Engineer: The target is thiamine diphosphokinase from Fusobacteriaceae.

Target sequence: MRVAYVFFNGEFLGSKEYYLNLMKKDKGDIYCADGGANLLEKLEIIPMEIWGDFDSVPENILEKYEKLGVIIKRFPKDKDFTDGELILKYISEKKYDKIIVIGGLGGRKDHELTNLNLMFKFKNLSFVTETEDIFAIENYREFVGEKGKTISFVPFSEKIENLTLKGFKYPLTNYTLHQGESICMSNVAQNDICIVSFDKGKLVGIVIK

Starting minibinder: MSREALRRENAAVVRLAQRLGVLVRWLAEDGEIVLSLPDGDERAAKYVEGDDDEAEAIREAFEELRAELEELEEEEDR

Structure prediction before any mutation:
Amino acid sequence: MRVAYVFFNGEFLGSKEYYLNLMKKDKGDIYCADGGANLLEKLEIIPMEIWGDFDSVPENILEKYEKLGVIIKRFPKDKDFTDGELILKYISEKKYDKIIVIGGLGGRKDHELTNLNLMFKFKNLSFVTETEDIFAIENYREFVGEKGKTISFVPFSEKIENLTLKGFKYPLTNYTLHQGESICMSNVAQNDICIVSFDKGKLVGIVIK
Amino acid sequence: MSREALRRENAAVVRLAQRLGVLVRWLAEDGEIVLSLPDGDERAAKYVEGDDDEAEAIREAFEELRAELEELEEEEDR
């Protein structure tokens, strides 16, 4: 299994120890978009690569990264895409099984909402905090070993057609979920194996850990 | 060896560490490069900072750590 960790310039939303232990346990390549270097500095770890125009990264940090062997990739200032989109486009071409964003949430909500929508542009992209796993569901997903946990389903499209939830405390069978409805908030995995399926739509799953 | 080539060798050490689940940390105030292993154990290499030889001293620290990582890789292959 190939994992990519990508640091964005948001908030940790968790302890330093949580993120250090995560990356030690589930090994992967460490990437950084622009101001994500601020989070890596707090962890005192170095990335494999850092990408950006570096307006928000002190030059002395970049100089230190060069000495340490970090690959620094600069892009032109008049680009049409965010730093996060550019590095994710690059990473998505490298055939990772999972791409995990750290620091992509918190702070300004326009950034957070934009980042969450990237899960429907880039496959295998998810967001991790100490308390939440956030991911896109493509029509079918199994939840194994999550019994007792809170799991929410949030529509990111006008509707989710024929949504079926099996093994949850609040099951559904072929329900058409409309955007703005809260019926799928704070469900509970009741069985060791739980299933979500639907025909059409953009659905976000959130597991509370 | 050019400074660019020396830095590329350091990058190779970082990539090897990450493939092994080892975090590479830099303690600049102490002049240390530290490997944090998955089991919580640590390996460190020190360098002398603040002179014309600093880049070479950092490379030498990385080379010492490369040997540690290669030993760990061999142990995992057994």
């Amino acid at each position: 299994m190939r994992v990519a960790y990508v640091f964005f310039n948001g908030e940790f939303l968790g302890s330093k120890e949580y993120y250090l232990n995560l990356m030690k346990k589930d090994k992967g390549d460490i990437y950084c978009a622009d101001g994500g270097a601020n989070l890596l500095e707090k962890l005192e770890i170095i990335p494999m690569e850092i990408w950006g125009d570096f307006d928000s990264v002190p030059e002395n940090i970049l100089e230190k990264y060069e000495k340490l062997g970090v690959i620094i990739k600069r892009f032109p200032k008049d680009k049409d895409f965010t730093d996060g989109e550019l590095i994710l486009k690059y990473i998505s071409e490298k055939k990772y099984d999972k791409i995990i964003v750290i620091g992509g949430l918190g702070g300004r909500k326009d950034h957070e909402l934009t980042n969450l929508n990237l899960m429907f542009k880039f496959k295998n992209l998810s967001f991790v905090t100490e308390t939440e796993d956030i991911f896109a569901i493509e029509n079918y997903r199994e939840f194994v070993g999550e019994k007792g946990k809170t799991i929410s389903f949030v529509p990111f499209s006008e509707k989710i057609e024929n949504l079926t939830l099996k093994g949850f405390k609040y099951p559904l069978t072929n329900y058409t979920l409309h955007q703005g409805e809260s019926i799928c908030m704070s469900n509970v995995a009741q069985n060791d194996i739980c299933i979500v399926s639907f025909d059409k739509g953009k659905l976000v799953g959130i597991v509370i850990k | 060896m050019s400074r660019e080539a020396l830095r590329r060798e350091n990058a190779a050490v970082v990539r090897l560490a990450q493939r092994l689940g080892v975090l590479v940390r830099w303690l600049a105030e102490d002049g240390e490069i530290v490997l944090s292993l998955p089991d919580g154990d640590e390996r460190a290499a020190k360098y002398v900072e603040g002179d014309d030889d600093e880049a070479e001293a950092i490379r030498e620290a990385f080379e010492e750590l490369r040997a540690e990582l290669e030993e760990l890789e061999e142990e995992e292959d057994r």

Analyst: All structures and binding outcomes here are model predictions, and experiments might show something different.

Engineer: The first trial changes the binder's leucine 23 to glutamine, in a loop. What happens?

Analyst: The starting design has no reliable placement on the target, so Leu23 has no contacts to name. The variant is a poorer predicted binder. It also lacks a clear placement, leaving the loss unexplained. The start remains the template, the design we build on.

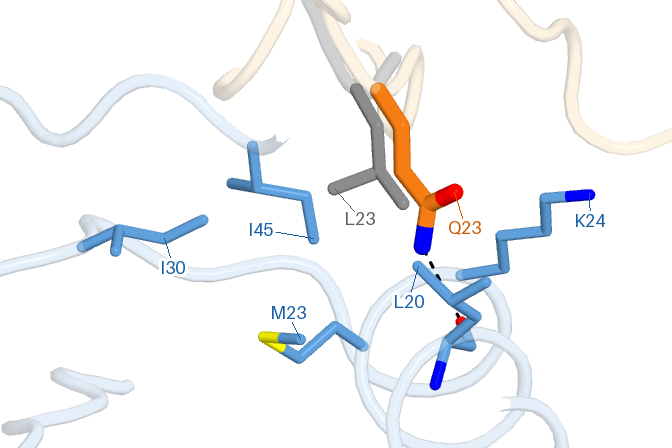
Leucine 23 to glutamine, with the old side chain gray, the new one orange, and target residues including Leu20, Lys24 and Ile45 blue. Each close-up shows one of several predicted models, with close polar atoms joined by dashes; a bond that most other predictions lack is treated as absent in the text.

Engineer: What about arginine 25 to proline in the first strand, with serine 36 to aspartate in the second?

Analyst: Neither original residue has a known partner. Together they give a poorer predicted binder, still without a dependable pose. Proline may disrupt the strand, but the two effects cannot be separated.

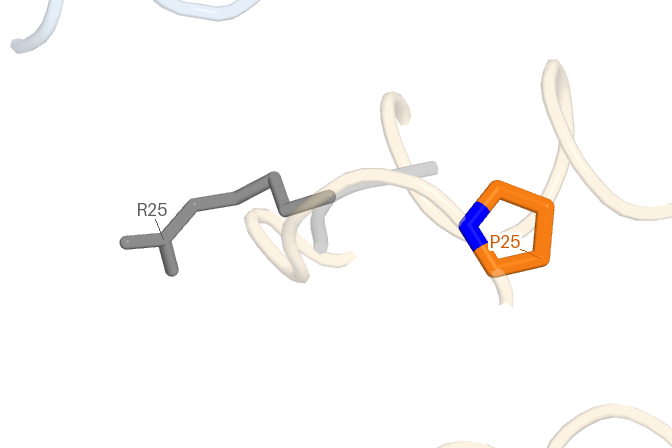
Arginine 25 to proline, with the old binder laid onto the new pose and no target residue near enough to draw.

Engineer: And leucine 23 to proline?

Analyst: Leu23's contacts are still undefined, and this too is a poorer predicted binder. No trustworthy interface emerges. Since glutamine also loses here, leucine's larger hydrophobic side chain may be useful.

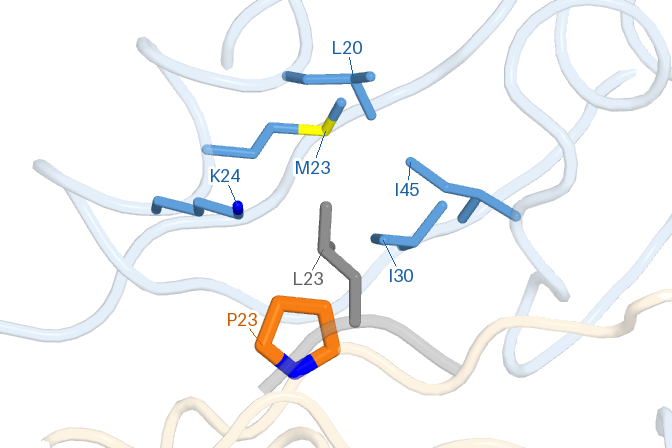
Leucine 23 to proline, near target Leu20, Met23, Lys24, Ile30 and Ile45.

Engineer: How does alanine 11 to arginine fare, in the first helix?

Analyst: Ala11 has no assignable contacts. The replacement makes a better predicted binder and becomes the template. The binder now has a defined pose, in which Arg11 forms a salt bridge with target Glu49 and rests against target Ile71. A long, positive side chain probably helps by reaching partners that alanine cannot.

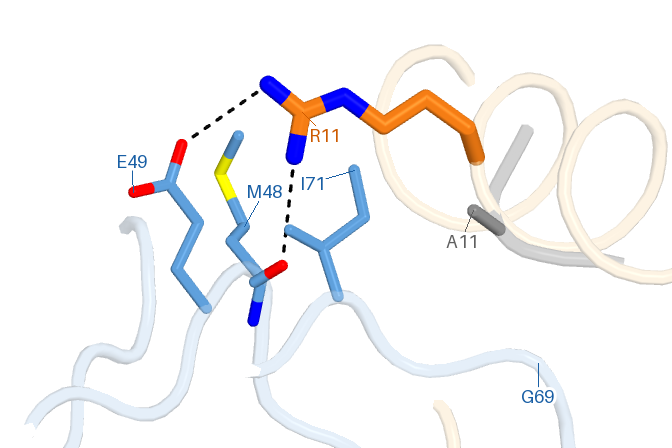
Alanine 11 to arginine, with target Met48, Glu49, Gly69 and Ile71.

Engineer: Next is valine 24 to tryptophan in the first strand, with glutamate 54 to tryptophan in the second helix.

Analyst: Val24 lies against target Ile46, and their backbones share a hydrogen bond. Glu54 touches target Lys67 and pairs with its charge. The result is a far poorer predicted binder, and its placement becomes uncertain. Bulk at 24 could disturb the backbone pairing, while tryptophan at 54 gives up a salt bridge. Either or both could be responsible.

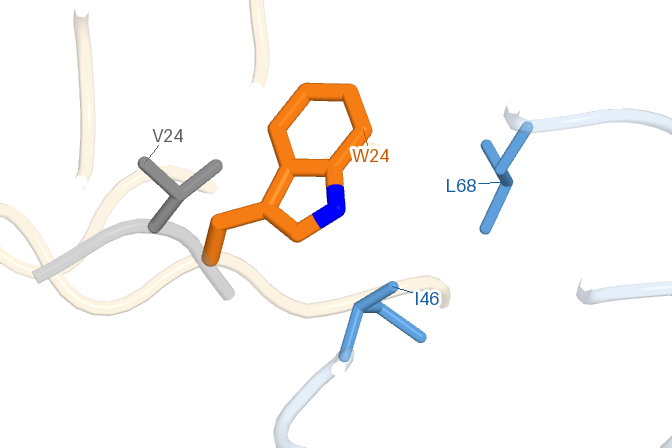
Valine 24 to tryptophan, beside target Ile46 and Leu68.

Engineer: What does leucine 23 to lysine do on this template?

Analyst: Here Leu23 leans on target Lys24. With lysine, the design is a far poorer predicted binder and has no settled pose. Charge repulsion may contribute, but neutral glutamine and proline also lose, so the shared cause is more likely the removal of leucine's hydrophobic packing.

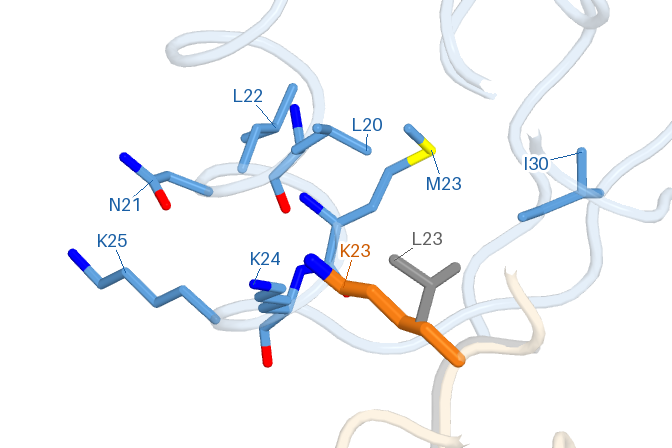
Leucine 23 to lysine, laid onto the earlier pose, with target residues including Leu20, Lys24 and Lys25.

Engineer: How about arginine 3 to tyrosine, early in the first helix?

Analyst: Arg3 donates a hydrogen bond to the backbone of target Glu66. The variant is a comparable predicted binder, so the template stays. Tyr3 finds no lasting partner. Binder Arg7 moves from target Gly69 to Glu66, binder Asn10 engages target Lys67 and Leu68, and binder Leu6 leaves target Leu68 and Gly69. These gains and losses may cancel.

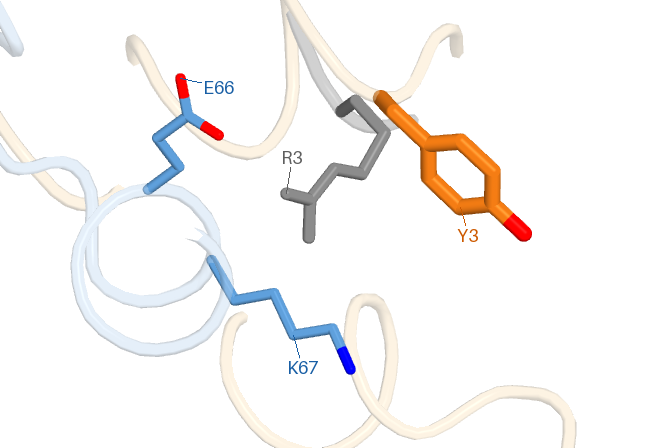
Arginine 3 to tyrosine, with target Glu66 and Lys67.

Engineer: And tryptophan 26 to leucine, in the first strand?

Analyst: Trp26 pairs its backbone with that of target Glu44 and nestles against target Ile46, Lys64 and Leu68. Leucine yields a poorer predicted binder that cannot be placed reliably. Although hydrophobic, it is probably too small to span the surface that the broad ring covers.

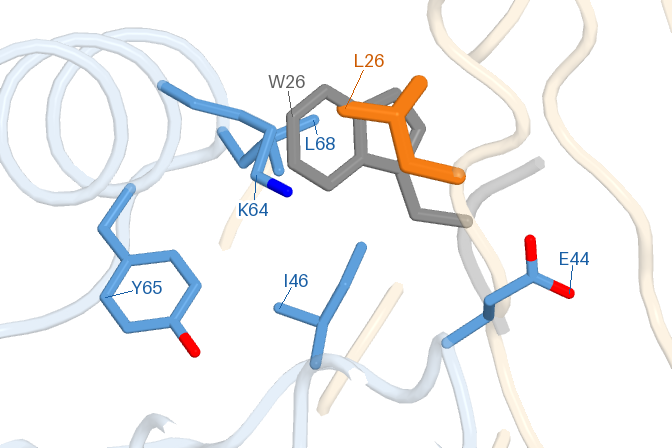
Tryptophan 26 to leucine, among target Glu44, Ile46, Lys64, Tyr65 and Leu68.

Engineer: What comes of alanine 57 to glutamate, in the second helix?

Analyst: Ala57 makes no consistent contact with the target. This variant is a better predicted binder and takes over as the template. Glu57 makes none either, but the binder shifts. Its Arg11 meets target Gly69, and its Arg15 and Gln18 hydrogen-bond to the backbones of target Gly69 and Ile46, respectively. Binder Leu6 and Arg7 lose their packing around target Gly69. The new bonds may account for the gain, though the contacts do not show how Glu57 brings them about.

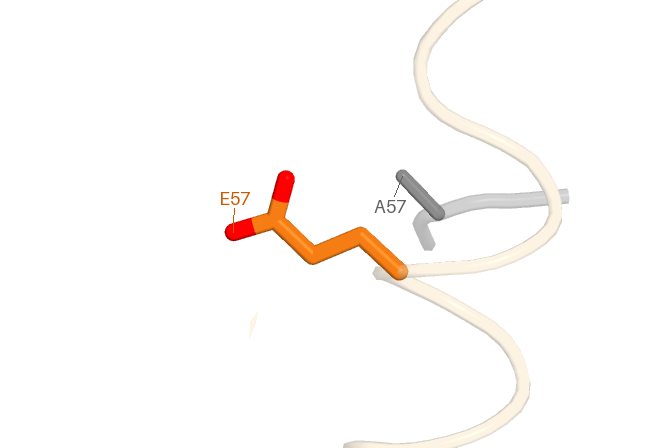
Alanine 57 to glutamate, with the old binder laid onto the new pose and no target residue within drawing range.

Engineer: Now arginine 25 to asparagine with leucine 27 to lysine, both in the first strand.

Analyst: Arg25 lies along target Glu44 and Ile45 and forms a salt bridge with Glu44, despite the nearby positive charge of target Lys24. Leu27 only grazes Glu44. The pair produces a poorer predicted binder. Lys27 takes over the salt bridge, and Asn25 bonds to Glu44's backbone. The pose moves, adding some packing but breaking the bonds from binder Arg15 and Gln18 to the target backbone. That trade may explain the loss, which cannot be assigned to either replacement alone.

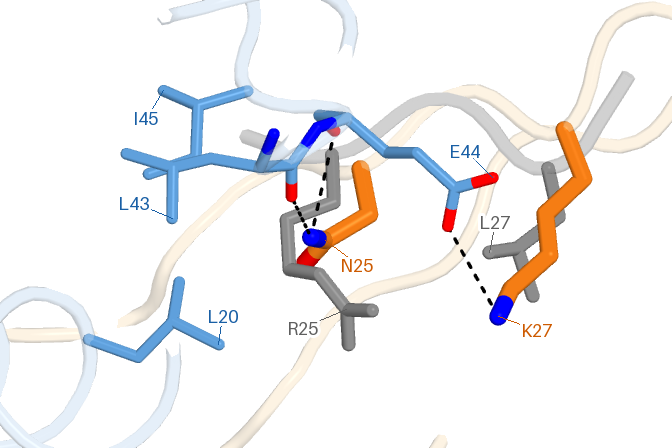
Arginine 25 to asparagine and leucine 27 to lysine, with target Leu20, Leu43, Glu44 and Ile45.

Engineer: What about arginine 19 to alanine, in the first helix?

Analyst: Arg19 just brushes target Asp29. The alanine version is a far poorer predicted binder, with no clear docking position. So faint a contact does not explain so large a loss. Longer-range attraction or a role within the binder's fold is possible.

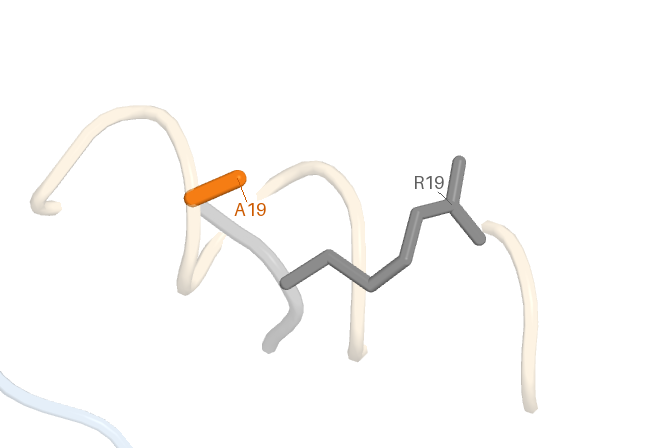
Arginine 19 to alanine, with no target residue close enough to show.

Engineer: In the same helix, how do asparagine 10 to methionine and valine 14 to isoleucine fare together?

Analyst: Asn10 has no stable partner, and Val14 scarcely reaches target Leu68. This is a far better predicted binder, and both replacements enter the template. Met10 and Ile14 both press against Leu68. Binder Arg11 and Arg25 gain bonds to the backbones of target Glu66 and Leu43, respectively, and Arg25 also touches target Leu20. Meanwhile, binder Tyr47 loses a backbone bond to target Lys67 and its contact with Leu68, and binder Glu49 loses its salt bridge to Lys67. Fuller hydrophobic cover of Leu68 probably outweighs those losses, though each replacement's share is unknown.

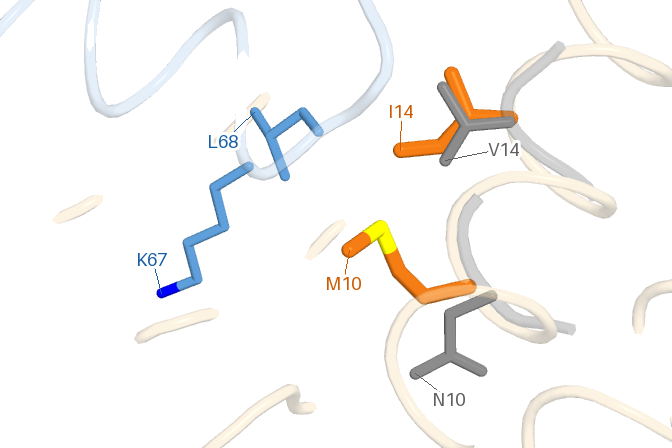
Asparagine 10 to methionine and valine 14 to isoleucine, beside target Lys67 and Leu68.

Engineer: And leucine 6 to valine in the first helix, with serine 36 to glutamate?

Analyst: Leu6 now has no persistent target contact, while Ser36 sits against target Lys24. A poorer predicted binder results. Glu36 still touches Lys24 without forming a salt bridge, and binder Glu42 loses its own bridge to that lysine. Binder Arg25 moves away from target Lys24 and Ile45. Both acidic replacements at 36 occur in losing designs, which may mean serine fits better, but neither is tested alone.

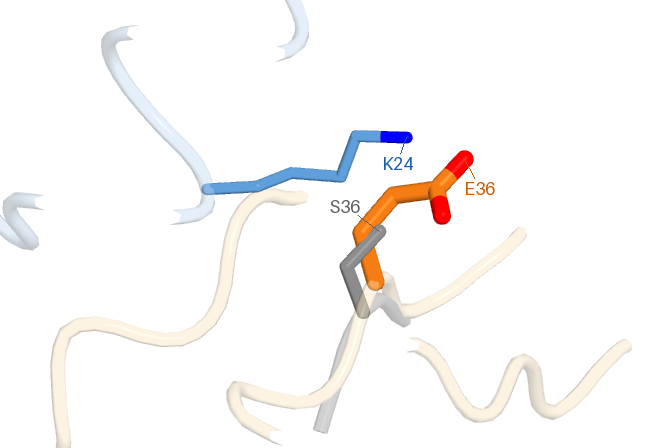
Serine 36 to glutamate, next to target Lys24.

Engineer: What happens with glutamine 18 to alanine, in the first helix?

Analyst: Gln18 hydrogen-bonds to the backbones of target Ile46 and Pro47 and rests on target Met48. Shortening it leaves a far poorer predicted binder with an uncertain pose. Alanine's side chain cannot make those bonds, which suggests that they anchor the helix.

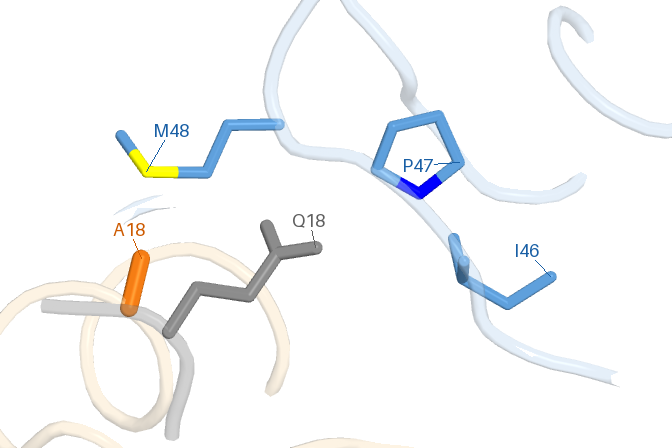
Glutamine 18 to alanine, laid onto the earlier pose, with target Ile46, Pro47 and Met48.

Engineer: And glutamine 18 to alanine together with alanine 61 to methionine, in the second helix?

Analyst: The template's Gln18 holds the same partners, and Ala61 has no regular contact. Again the design is a far poorer predicted binder. It adopts a shifted pose, with Ala18 against target Gly28 and no steady partner for Met61. Binder Met10 leaves target Leu68, and binder Arg25 leaves target Ile45. Since the replacement at 18 causes a large loss alone, it is the likely cause here.

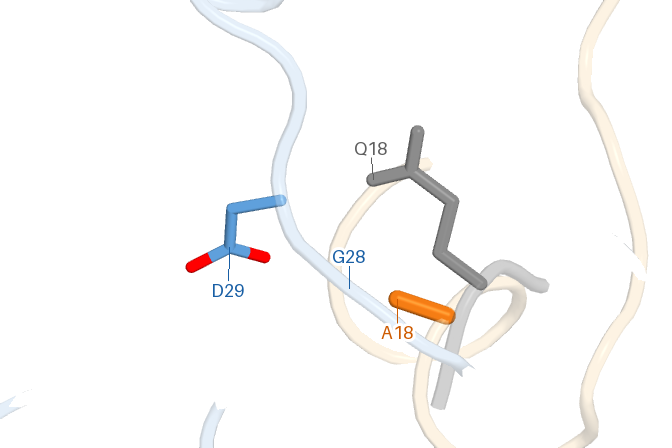
Glutamine 18 to alanine, with the old binder laid onto the new pose, near target Gly28 and Asp29.

Engineer: Which design comes out best overall?

Analyst: The one carrying alanine 11 to arginine, alanine 57 to glutamate, asparagine 10 to methionine and valine 14 to isoleucine. It is a far better predicted binder than the start, with a confidently modelled interface.

Final sequence: MSREALRREMRAVIRLAQRLGVLVRWLAEDGEIVLSLPDGDERAAKYVEGDDDEAEEIREAFEELRAELEELEEEEDR

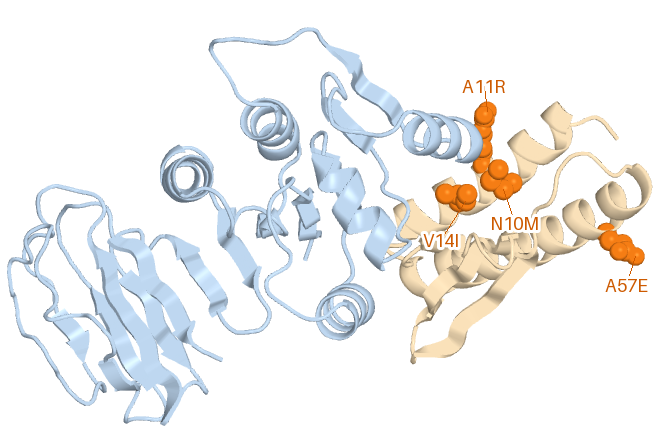
The final complex, with the target pale blue, the binder pale orange and the side chains that differ from the start as orange spheres.

Engineer: So what does this target want from a binder?

Analyst: The predictions favor a helix and a strand working together. On the binder's helix, hydrophobic Met10 and Ile14 cover target Leu68, while long hydrogen-bond donors reach the target backbone: Arg11 at Glu66 and Lys67, Arg15 at Gly69, and Gln18 at Ile46 and Pro47.

On the binder's strand, compact Val24 and aromatic Trp26 pair with the backbones of target Ile46 and Glu44, and positive Arg25 complements Glu44's charge. Nearby, hydrophobic binder Leu23 covers target Lys24 and Ile45, while binder Glu42 and Glu76 form salt bridges with target Lys24 and Lys27. Binder Arg19 and Glu57 are also favored, for reasons the contacts leave open.

The predictions argue against cutting binder positions 18 or 19 down to alanine, shrinking Trp26 to leucine, or putting a polar residue or proline at 23. Tryptophans at 24 and 54, an acid at 36, and moving the positive charge from 25 to 27 also look unfavorable, though that evidence comes only from paired replacements.